Mutations in an antibody Fv designed against RidA

The target was the enamine deaminase RidA (YjgF/YER057c/UK114 family) from Alphaproteobacteria.

Target sequence: MSPRQSHSTDRSWEVACGYSRAVRVGPYAETALCSPCAPDGTVLHPGDVYRQTLVCLDIIRESLEAVGMTMADVVKTRIYVVDPQHWKDSGRAHGEVFADIRPALGWVYMSSFFAPGITVEVEATAYRAG

Starting Fv, numbered sequentially along each chain: VH: EVQLVESGGGLVQPGGSLRLSCAASGFTFSSSAMHWVRQAPGKGLEWVAVVRTELETTNYADSVKGRFTISADTSKNTAYLQMNSLRAEDTAVYYCSRGHEFLPFYLQYWGQGTLVTVSS VL: DIQMTQSPSSLSASVGDRVTITCRASQDIDYFLAWYQQKPGKAPKLLIYSADILESGVPSRFSGSRSGTDFTLTISSLQPEDFATYYCQQRDNYTGLFTFGQGTKVEIK

Co-folded model of the target and the binder:
Amino acid sequence: MSPRQSHSTDRSWEVACGYSRAVRVGPYAETALCSPCAPDGTVLHPGDVYRQTLVCLDIIRESLEAVGMTMADVVKTRIYVVDPQHWKDSGRAHGEVFADIRPALGWVYMSSFFAPGITVEVEATAYRAG
Amino acid sequence: EVQLVESGGGLVQPGGSLRLSCAASGFTFSSSAMHWVRQAPGKGLEWVAVVRTELETTNYADSVKGRFTISADTSKNTAYLQMNSLRAEDTAVYYCSRGHEFLPFYLQYWGQGTLVTVSS
Amino acid sequence: DIQMTQSPSSLSASVGDRVTITCRASQDIDYFLAWYQQKPGKAPKLLIYSADILESGVPSRFSGSRSGTDFTLTISSLQPEDFATYYCQQRDNYTGLFTFGQGTKVEIK
Repeated sequence: MSPRQSHSTDRSWEVACGYSRAVRVGPYAETALCSPCAPDGTVLHPGDVYRQTLVCLDIIRESLEAVGMTMADVVKTRIYVVDPQHWKDSGRAHGEVFADIRPALGWVYMSSFFAPGITVEVEATAYRAG
Repeated sequence: EVQLVESGGGLVQPGGSLRLSCAASGFTFSSSAMHWVRQAPGKGLEWVAVVRTELETTNYADSVKGRFTISADTSKNTAYLQMNSLRAEDTAVYYCSRGHEFLPFYLQYWGQGTLVTVSS
Repeated sequence: DIQMTQSPSSLSASVGDRVTITCRASQDIDYFLAWYQQKPGKAPKLLIYSADILESGVPSRFSGSRSGTDFTLTISSLQPEDFATYYCQQRDNYTGLFTFGQGTKVEIK
């Protein structure tokens, strides 16, 4: 049985809604869907798709490191947007971060985010062979 | 704060070898891209090599490929450049640089440089 | 190989002038371009990344822009500390190779 590791941050909704920021089971890990928000819930860089994508990816990076993985282990990313034009700047940020890793990527177009000023959310799946 | 300190420069004859070191502090070395960039006297910047420290993947400028080897020792927080078969045109100040944390395209932090002179 | 052609190679300007430096890529490089400042005897300093994003701590008089394969660094009102050499830099996504422009020296008039 592969050991199970969980990572939680100081974001209050993780406890309230009963979820972890990242979960690792053996070589496999998943992150929660990450919003471009500070731990106190403040929306960072409101309306700025590029910087918000970097915030999401930085939360993903920190969460994977907390369970002993790195961005190099990412095999799939999903980028969630409402406005179809936001694929451009979210893809720009993603491309700069993952230029040498090149995970599978999907954009998901959805109806709304939970707070004004959010333009993007990102989640990742990681796998480390070995 | 981030600090990068190069060492190992000096005078060497054509065909000779040198090994440069870049001692790093103030950041998570294992997740960093480490670069060497050189500048010949009175000339512009020329990128030389990169290593992705955790994965030890590397890339080189065509002008040095096959002669130079970049490496990293994460236990010592140190990047290296092994320079073999040196030529007069390799004379330059060699800078160590750390890529912008998780943005590998951009060179955020730079050392002071170490001079390599290749002359008979 | 992707070549970066910077223009002009040098210029003379006075404090308060608006200065524009251009960099042309030989192929499409999307937004993946940085600008660096280098003062004599010093290491380069990152000013702008991703073509138009200002690095933390860099004064707002610096700005970057992109039009196709042409990239522009603008200093809106030149200050005494801005006399330096400026370099653009890109990374080729297909080869992983990094390339600098040849540099633009900004001198006091």

All structures and outcomes reported here were predicted by computation, and none was measured experimentally.

In trial 1, light-chain N93D scored far below the starting design, which served as the first parent. The asparagine had only grazed target A99, and the mutant could not be placed reliably. Repulsion from neighboring target D100 was a possible but unconfirmed cause.

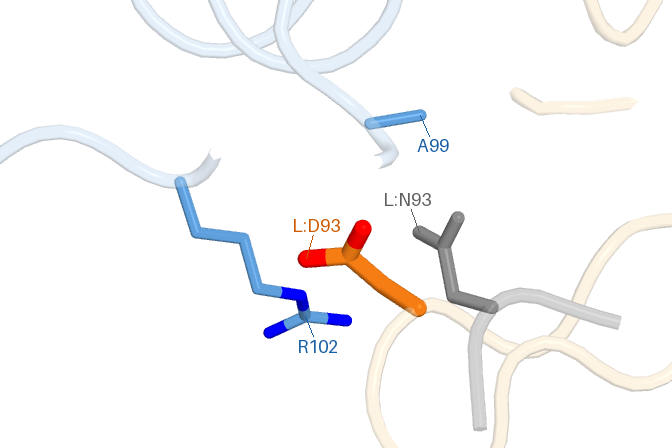
Light-chain N93D, with the old side chain in gray, the new one in orange, and target A99 and R102 in blue. The close-ups each come from a single predicted structure, whose polar contacts are dashed; only those that persist from model to model count as bonds in the text.

Trial 2, heavy-chain F102L/light-chain Y31D, was favored by the calculation and became the parent. Like the phenylalanine, the leucine lay against target L54, L57, D58, R61 and V97. The aspartate replaced tyrosine packing on target R92 with a salt bridge, while light-chain D52 lost its own bridge to that arginine. This trial alone could not assign the gain to either mutation.

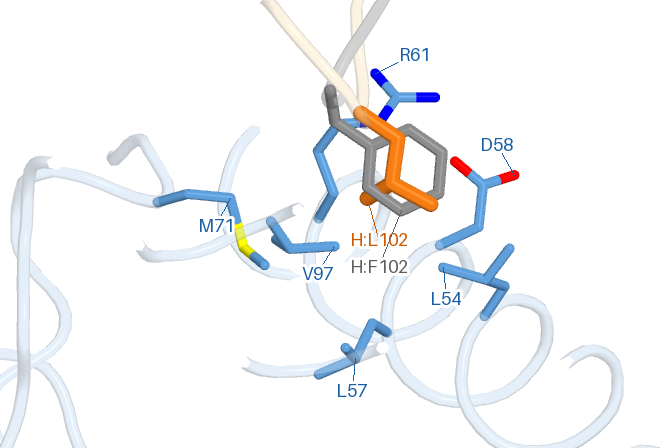
Heavy-chain F102L among target L54, L57, D58, R61 and V97.

Trial 3, heavy-chain E54F/light-chain F32Y, scored far below the parent. The glutamate had hydrogen-bonded to target T70 and the backbone of A72, whereas the phenylalanine kept only the packing against A72. Both rings at light-chain position 32 rested on target E96, so the lost hydrogen bonds seemed the likelier cause.

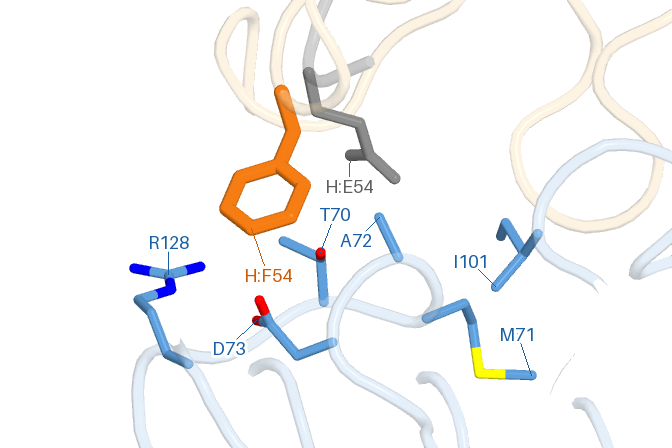
Heavy-chain E54F near target T70, A72, D73 and R128.

In trial 4, heavy-chain E54L/light-chain F32T was expected to be a weaker binder than the parent. The leucine contacted target A72 and I101 but could not supply the glutamate's hydrogen bonds, and the small threonine hardly reached target E96. Either loss may have mattered, and a new salt bridge from light-chain D31 to target R51 did not compensate.

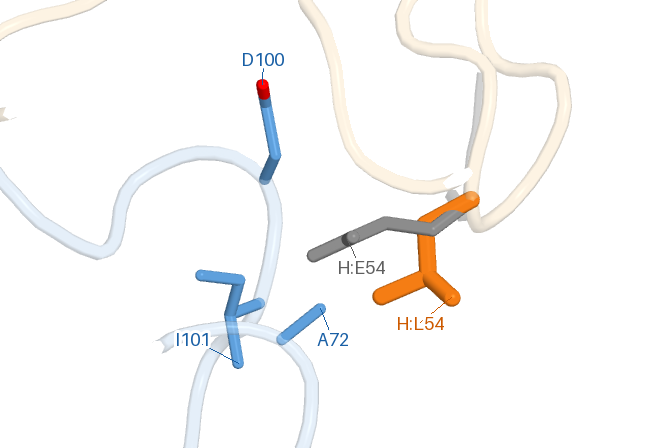
Heavy-chain E54L near target A72, D100 and I101, with the old binder overlaid on the new pose.

Light-chain F32Y alone, in trial 5, scored about level with the parent and was not kept. Tyrosine lay against target E96 as phenylalanine had, with no evident benefit from its hydroxyl. This implicated heavy-chain E54F in the decline seen in trial 3.

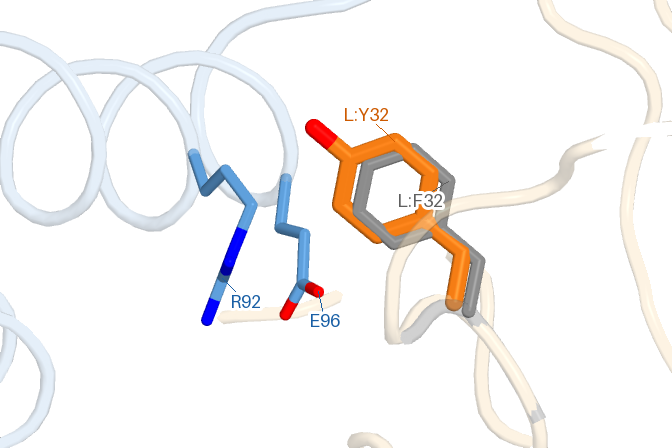
Light-chain F32Y beside target R92 and E96.

The calculation strongly disfavored trial 6, heavy-chain E54F/light-chain I53N. The pair removed both the glutamate that hydrogen-bonded to target T70 and A72 and the isoleucine that covered target Y50 and R51. No dependable complex emerged, and the asparagine's share of the loss remained unknown.

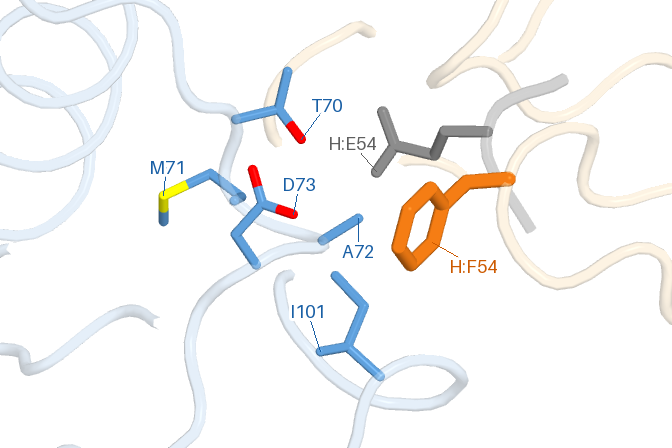
Heavy-chain E54F with target T70, A72, D73 and I101.

In trial 7, heavy-chain R52Y was expected to be a much weaker binder. The arginine had formed a salt bridge with target D100, and the mutant's binding mode was uncertain. A neutral tyrosine cannot balance a carboxylate's charge, which suggested that this pairing helped anchor the Fv.

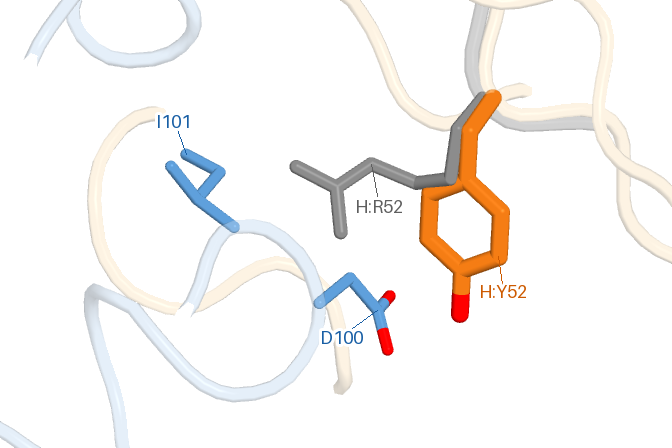
Heavy-chain R52Y overlaid on the parent's pose, beside target D100 and I101.

Trial 8, light-chain F32R, scored above the parent and was carried forward. Arginine packed against target E96 much as phenylalanine had, while light-chain R91 lost its salt bridge to target D100. A positive charge may have suited the acidic surroundings, but the new arginine formed no salt bridge, so the contacts did not clearly explain the gain.

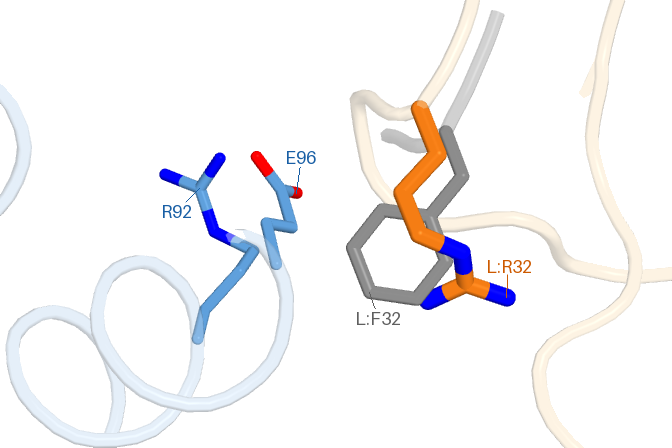
Light-chain F32R beside target R92 and E96.

Heavy-chain S31G/R52F, in trial 9, was strongly disfavored. In the parent, the serine touched target T70 and the arginine paired with target D100, but the mutant yielded no trustworthy pose. The result echoed trial 7, where an aromatic ring also replaced this arginine, although the glycine may have contributed.

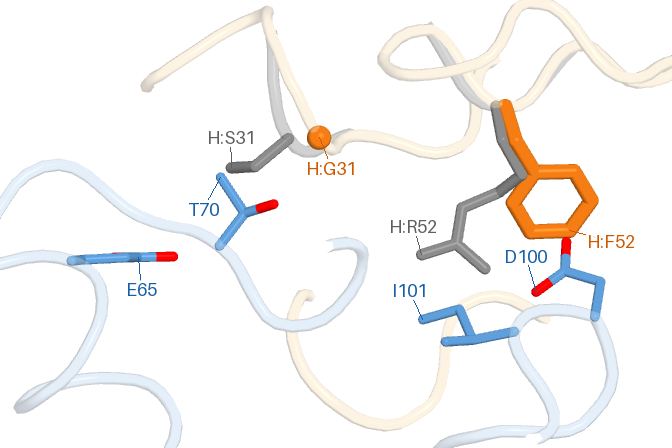
Heavy-chain S31G/R52F overlaid on the parent's pose, with target E65, T70, D100 and I101.

Trial 10 tested heavy-chain E54F alone, and it scored far below the parent. Here the glutamate had hydrogen-bonded to target T70 and formed a salt bridge with target R128, despite lying near the like charge of D73. Phenylalanine merely leaned on target A72 and R128, apparently a poor exchange for those polar interactions.

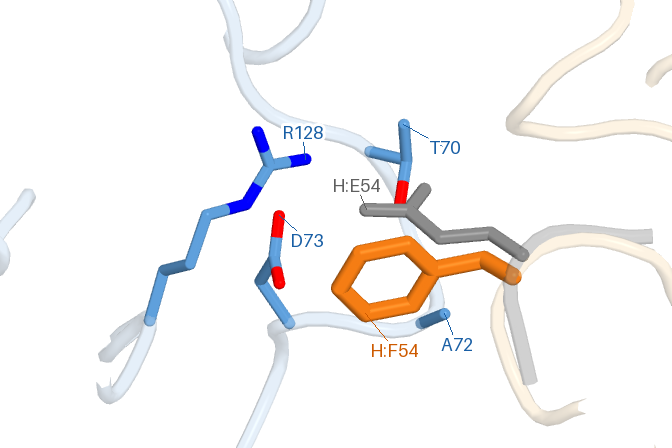
Heavy-chain E54F among target T70, A72, D73 and R128.

In trial 11, heavy-chain L102S/F105R was expected to bind much more weakly. These CDR-H3 residues had supplied nonpolar packing, the leucine against the helical patch around target L54, L57 and V97 and the phenylalanine against target A99 and D100. Polar replacements plausibly disrupted it, but the mutant could not be positioned with confidence and the two effects were inseparable.

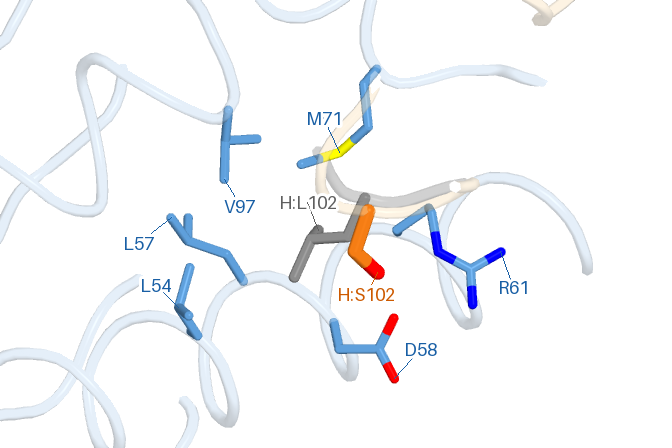
Heavy-chain L102S overlaid on the parent's pose, among target L54, L57, D58, R61 and V97.

Trial 12, heavy-chain L102V, scored far below the parent. Valine retained contact with target D58 but lost L54, L57, R61 and V97. It is shorter than leucine and branches closer to the backbone, so hydrophobicity without sufficient reach appeared inadequate here.

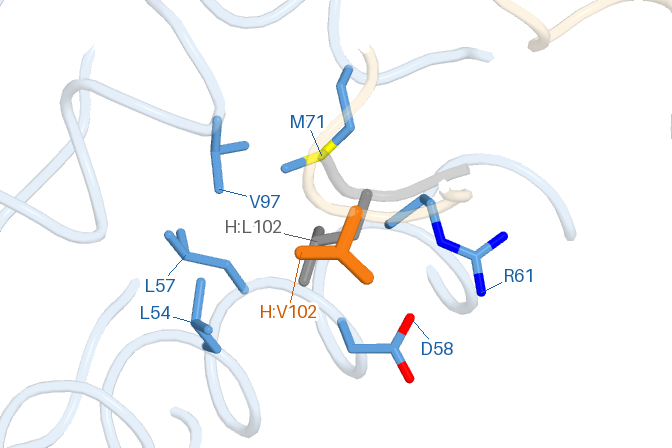
Heavy-chain L102V among target L54, L57, D58, R61 and V97.

The reversion light-chain D31Y, in trial 13, was favored and became the parent. Tyrosine gave up the salt bridge to target R92 but still lay against that residue. Meanwhile, heavy-chain Y106 gained packing and a hydrogen bond with target E96, and light-chain Y49 met target Y50. These neighboring contacts may have outweighed the lost charge pair. The result also hinted that heavy-chain F102L had driven the gain in trial 2, although light-chain position 32 had changed since then.

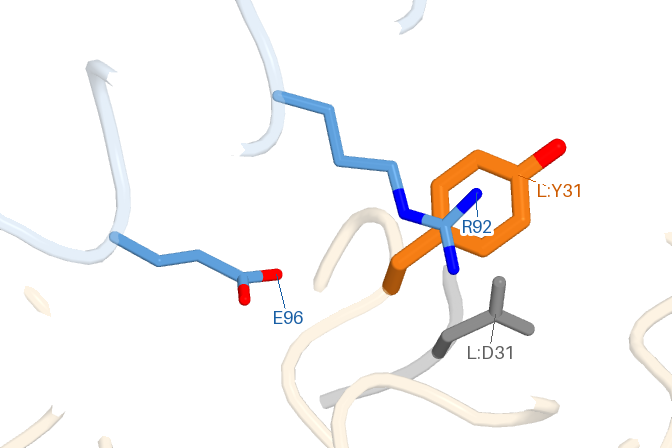
Light-chain D31Y beside target R92 and E96.

In trial 14, the calculation strongly disfavored light-chain S50W. The serine had touched target Y50 and hydrogen-bonded to target R92 and E96. Tryptophan kept the Y50 contact and an E96 bond but lost the bonds to R92, and the salt bridge from light-chain D52 to R92 also disappeared. The bulky ring probably disturbed a compact polar network.

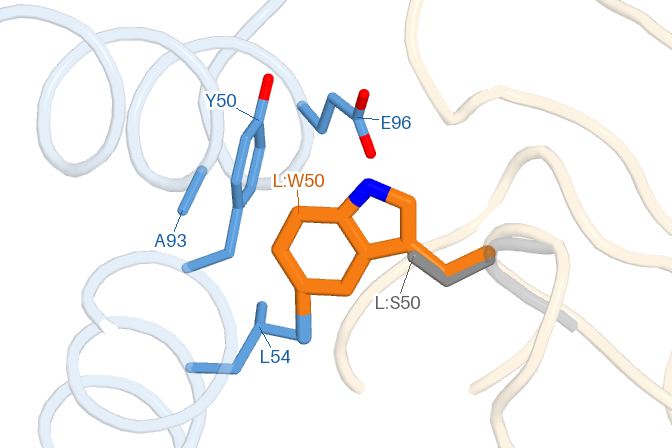
Light-chain S50W near target Y50, L54, A93 and E96, with the old binder overlaid on the new pose.

Trial 15, light-chain Y31F, scored below the parent. The ring still rested on target R92, but heavy-chain Y106 lost its hold on target E96 and light-chain Y49 no longer contacted target Y50. The missing hydroxyl had made no identified hydrogen bond to the target, so its benefit may have been indirect.

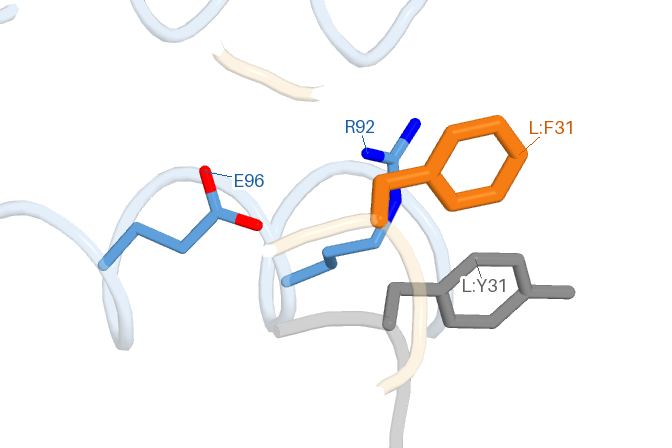
Light-chain Y31F beside target R92 and E96.

Light-chain L54M, in trial 16, left the prediction essentially unchanged and was not retained. Both side chains only brushed target R51, consistent with a peripheral position. Light-chain Y49 lost its contact with target Y50 at no apparent cost.

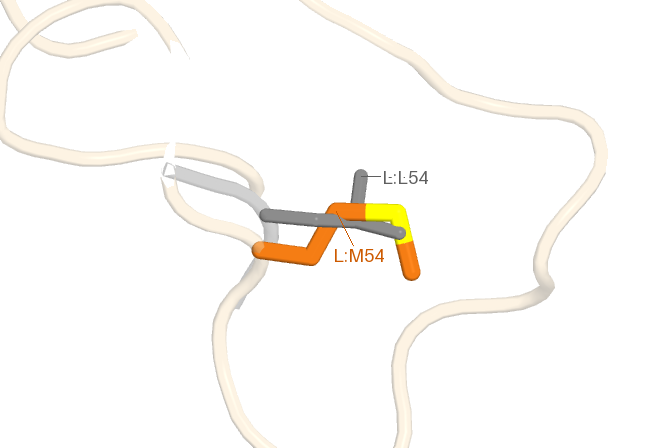
Light-chain L54M, with no target residue close enough to be drawn.

In trial 17, the reversion heavy-chain L102F was expected to be a much weaker binder. Phenylalanine contacted target D58, R61 and V97 but missed L54 and L57. Heavy-chain L103 also lost target L54, and heavy-chain Y106 lost target E96. Phenylalanine had reached the whole patch in the starting design, so the ring could be accommodated, but leucine seemed to fit better alongside the parent's other contacts.

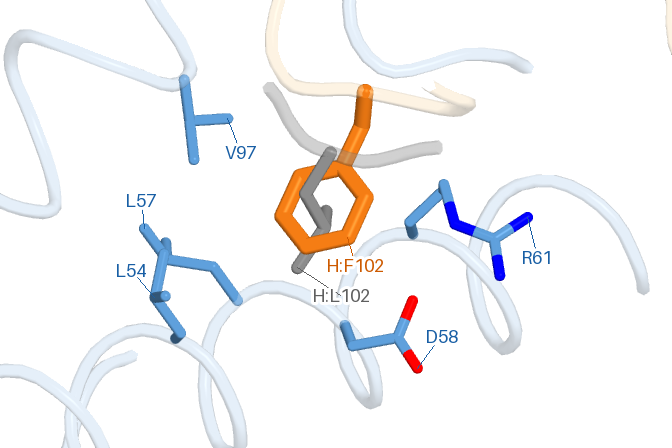
Heavy-chain L102F among target L54, L57, D58, R61 and V97.

The best design was that of trial 13, which carried heavy-chain F102L/light-chain F32R relative to the start. It scored far above the starting design, and its interface was predicted with confidence.

Final sequence: VH: EVQLVESGGGLVQPGGSLRLSCAASGFTFSSSAMHWVRQAPGKGLEWVAVVRTELETTNYADSVKGRFTISADTSKNTAYLQMNSLRAEDTAVYYCSRGHELLPFYLQYWGQGTLVTVSS VL: DIQMTQSPSSLSASVGDRVTITCRASQDIDYRLAWYQQKPGKAPKLLIYSADILESGVPSRFSGSRSGTDFTLTISSLQPEDFATYYCQQRDNYTGLFTFGQGTKVEIK

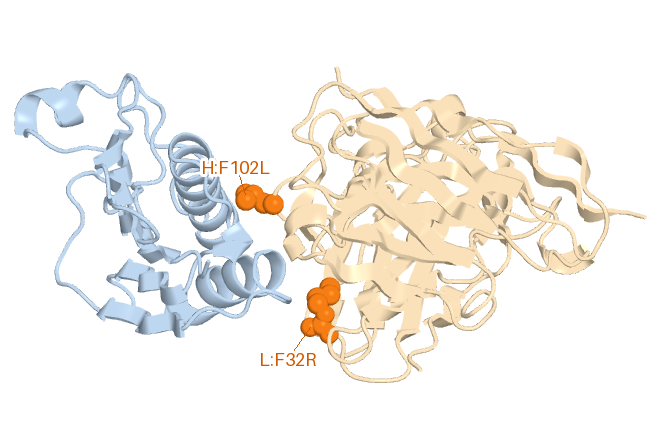
The final complex, with the target in pale blue, the binder in pale orange and the side chains changed by heavy-chain F102L/light-chain F32R as orange spheres.

Overall, the predictions favored a hydrophobic center flanked by specific polar contacts. Leucine was preferred at heavy-chain position 102, facing target L54, L57 and V97, with heavy-chain L103 and F105 packing nearby. Around it, heavy-chain R52 and light-chain R91 paired with target D100, heavy-chain E101 paired with target R61, and heavy-chain Y106 hydrogen-bonded to target E96. Glutamate was preferred at heavy-chain position 54, although its polar contacts varied between models and were absent from the final one. On the light chain, the predictions favored tyrosine at 31 against target R92, arginine at 32 near target E96, and a small hydrogen-bonding serine at 50, with D52 and I53 contacting target R92 and Y50, respectively.

The changes to avoid, by the same predictions, were valine or phenylalanine at heavy-chain position 102, aromatic rings at heavy-chain positions 52 and 54, bulk at light-chain position 50, loss of the hydroxyl at light-chain position 31, and aspartate at light-chain position 93.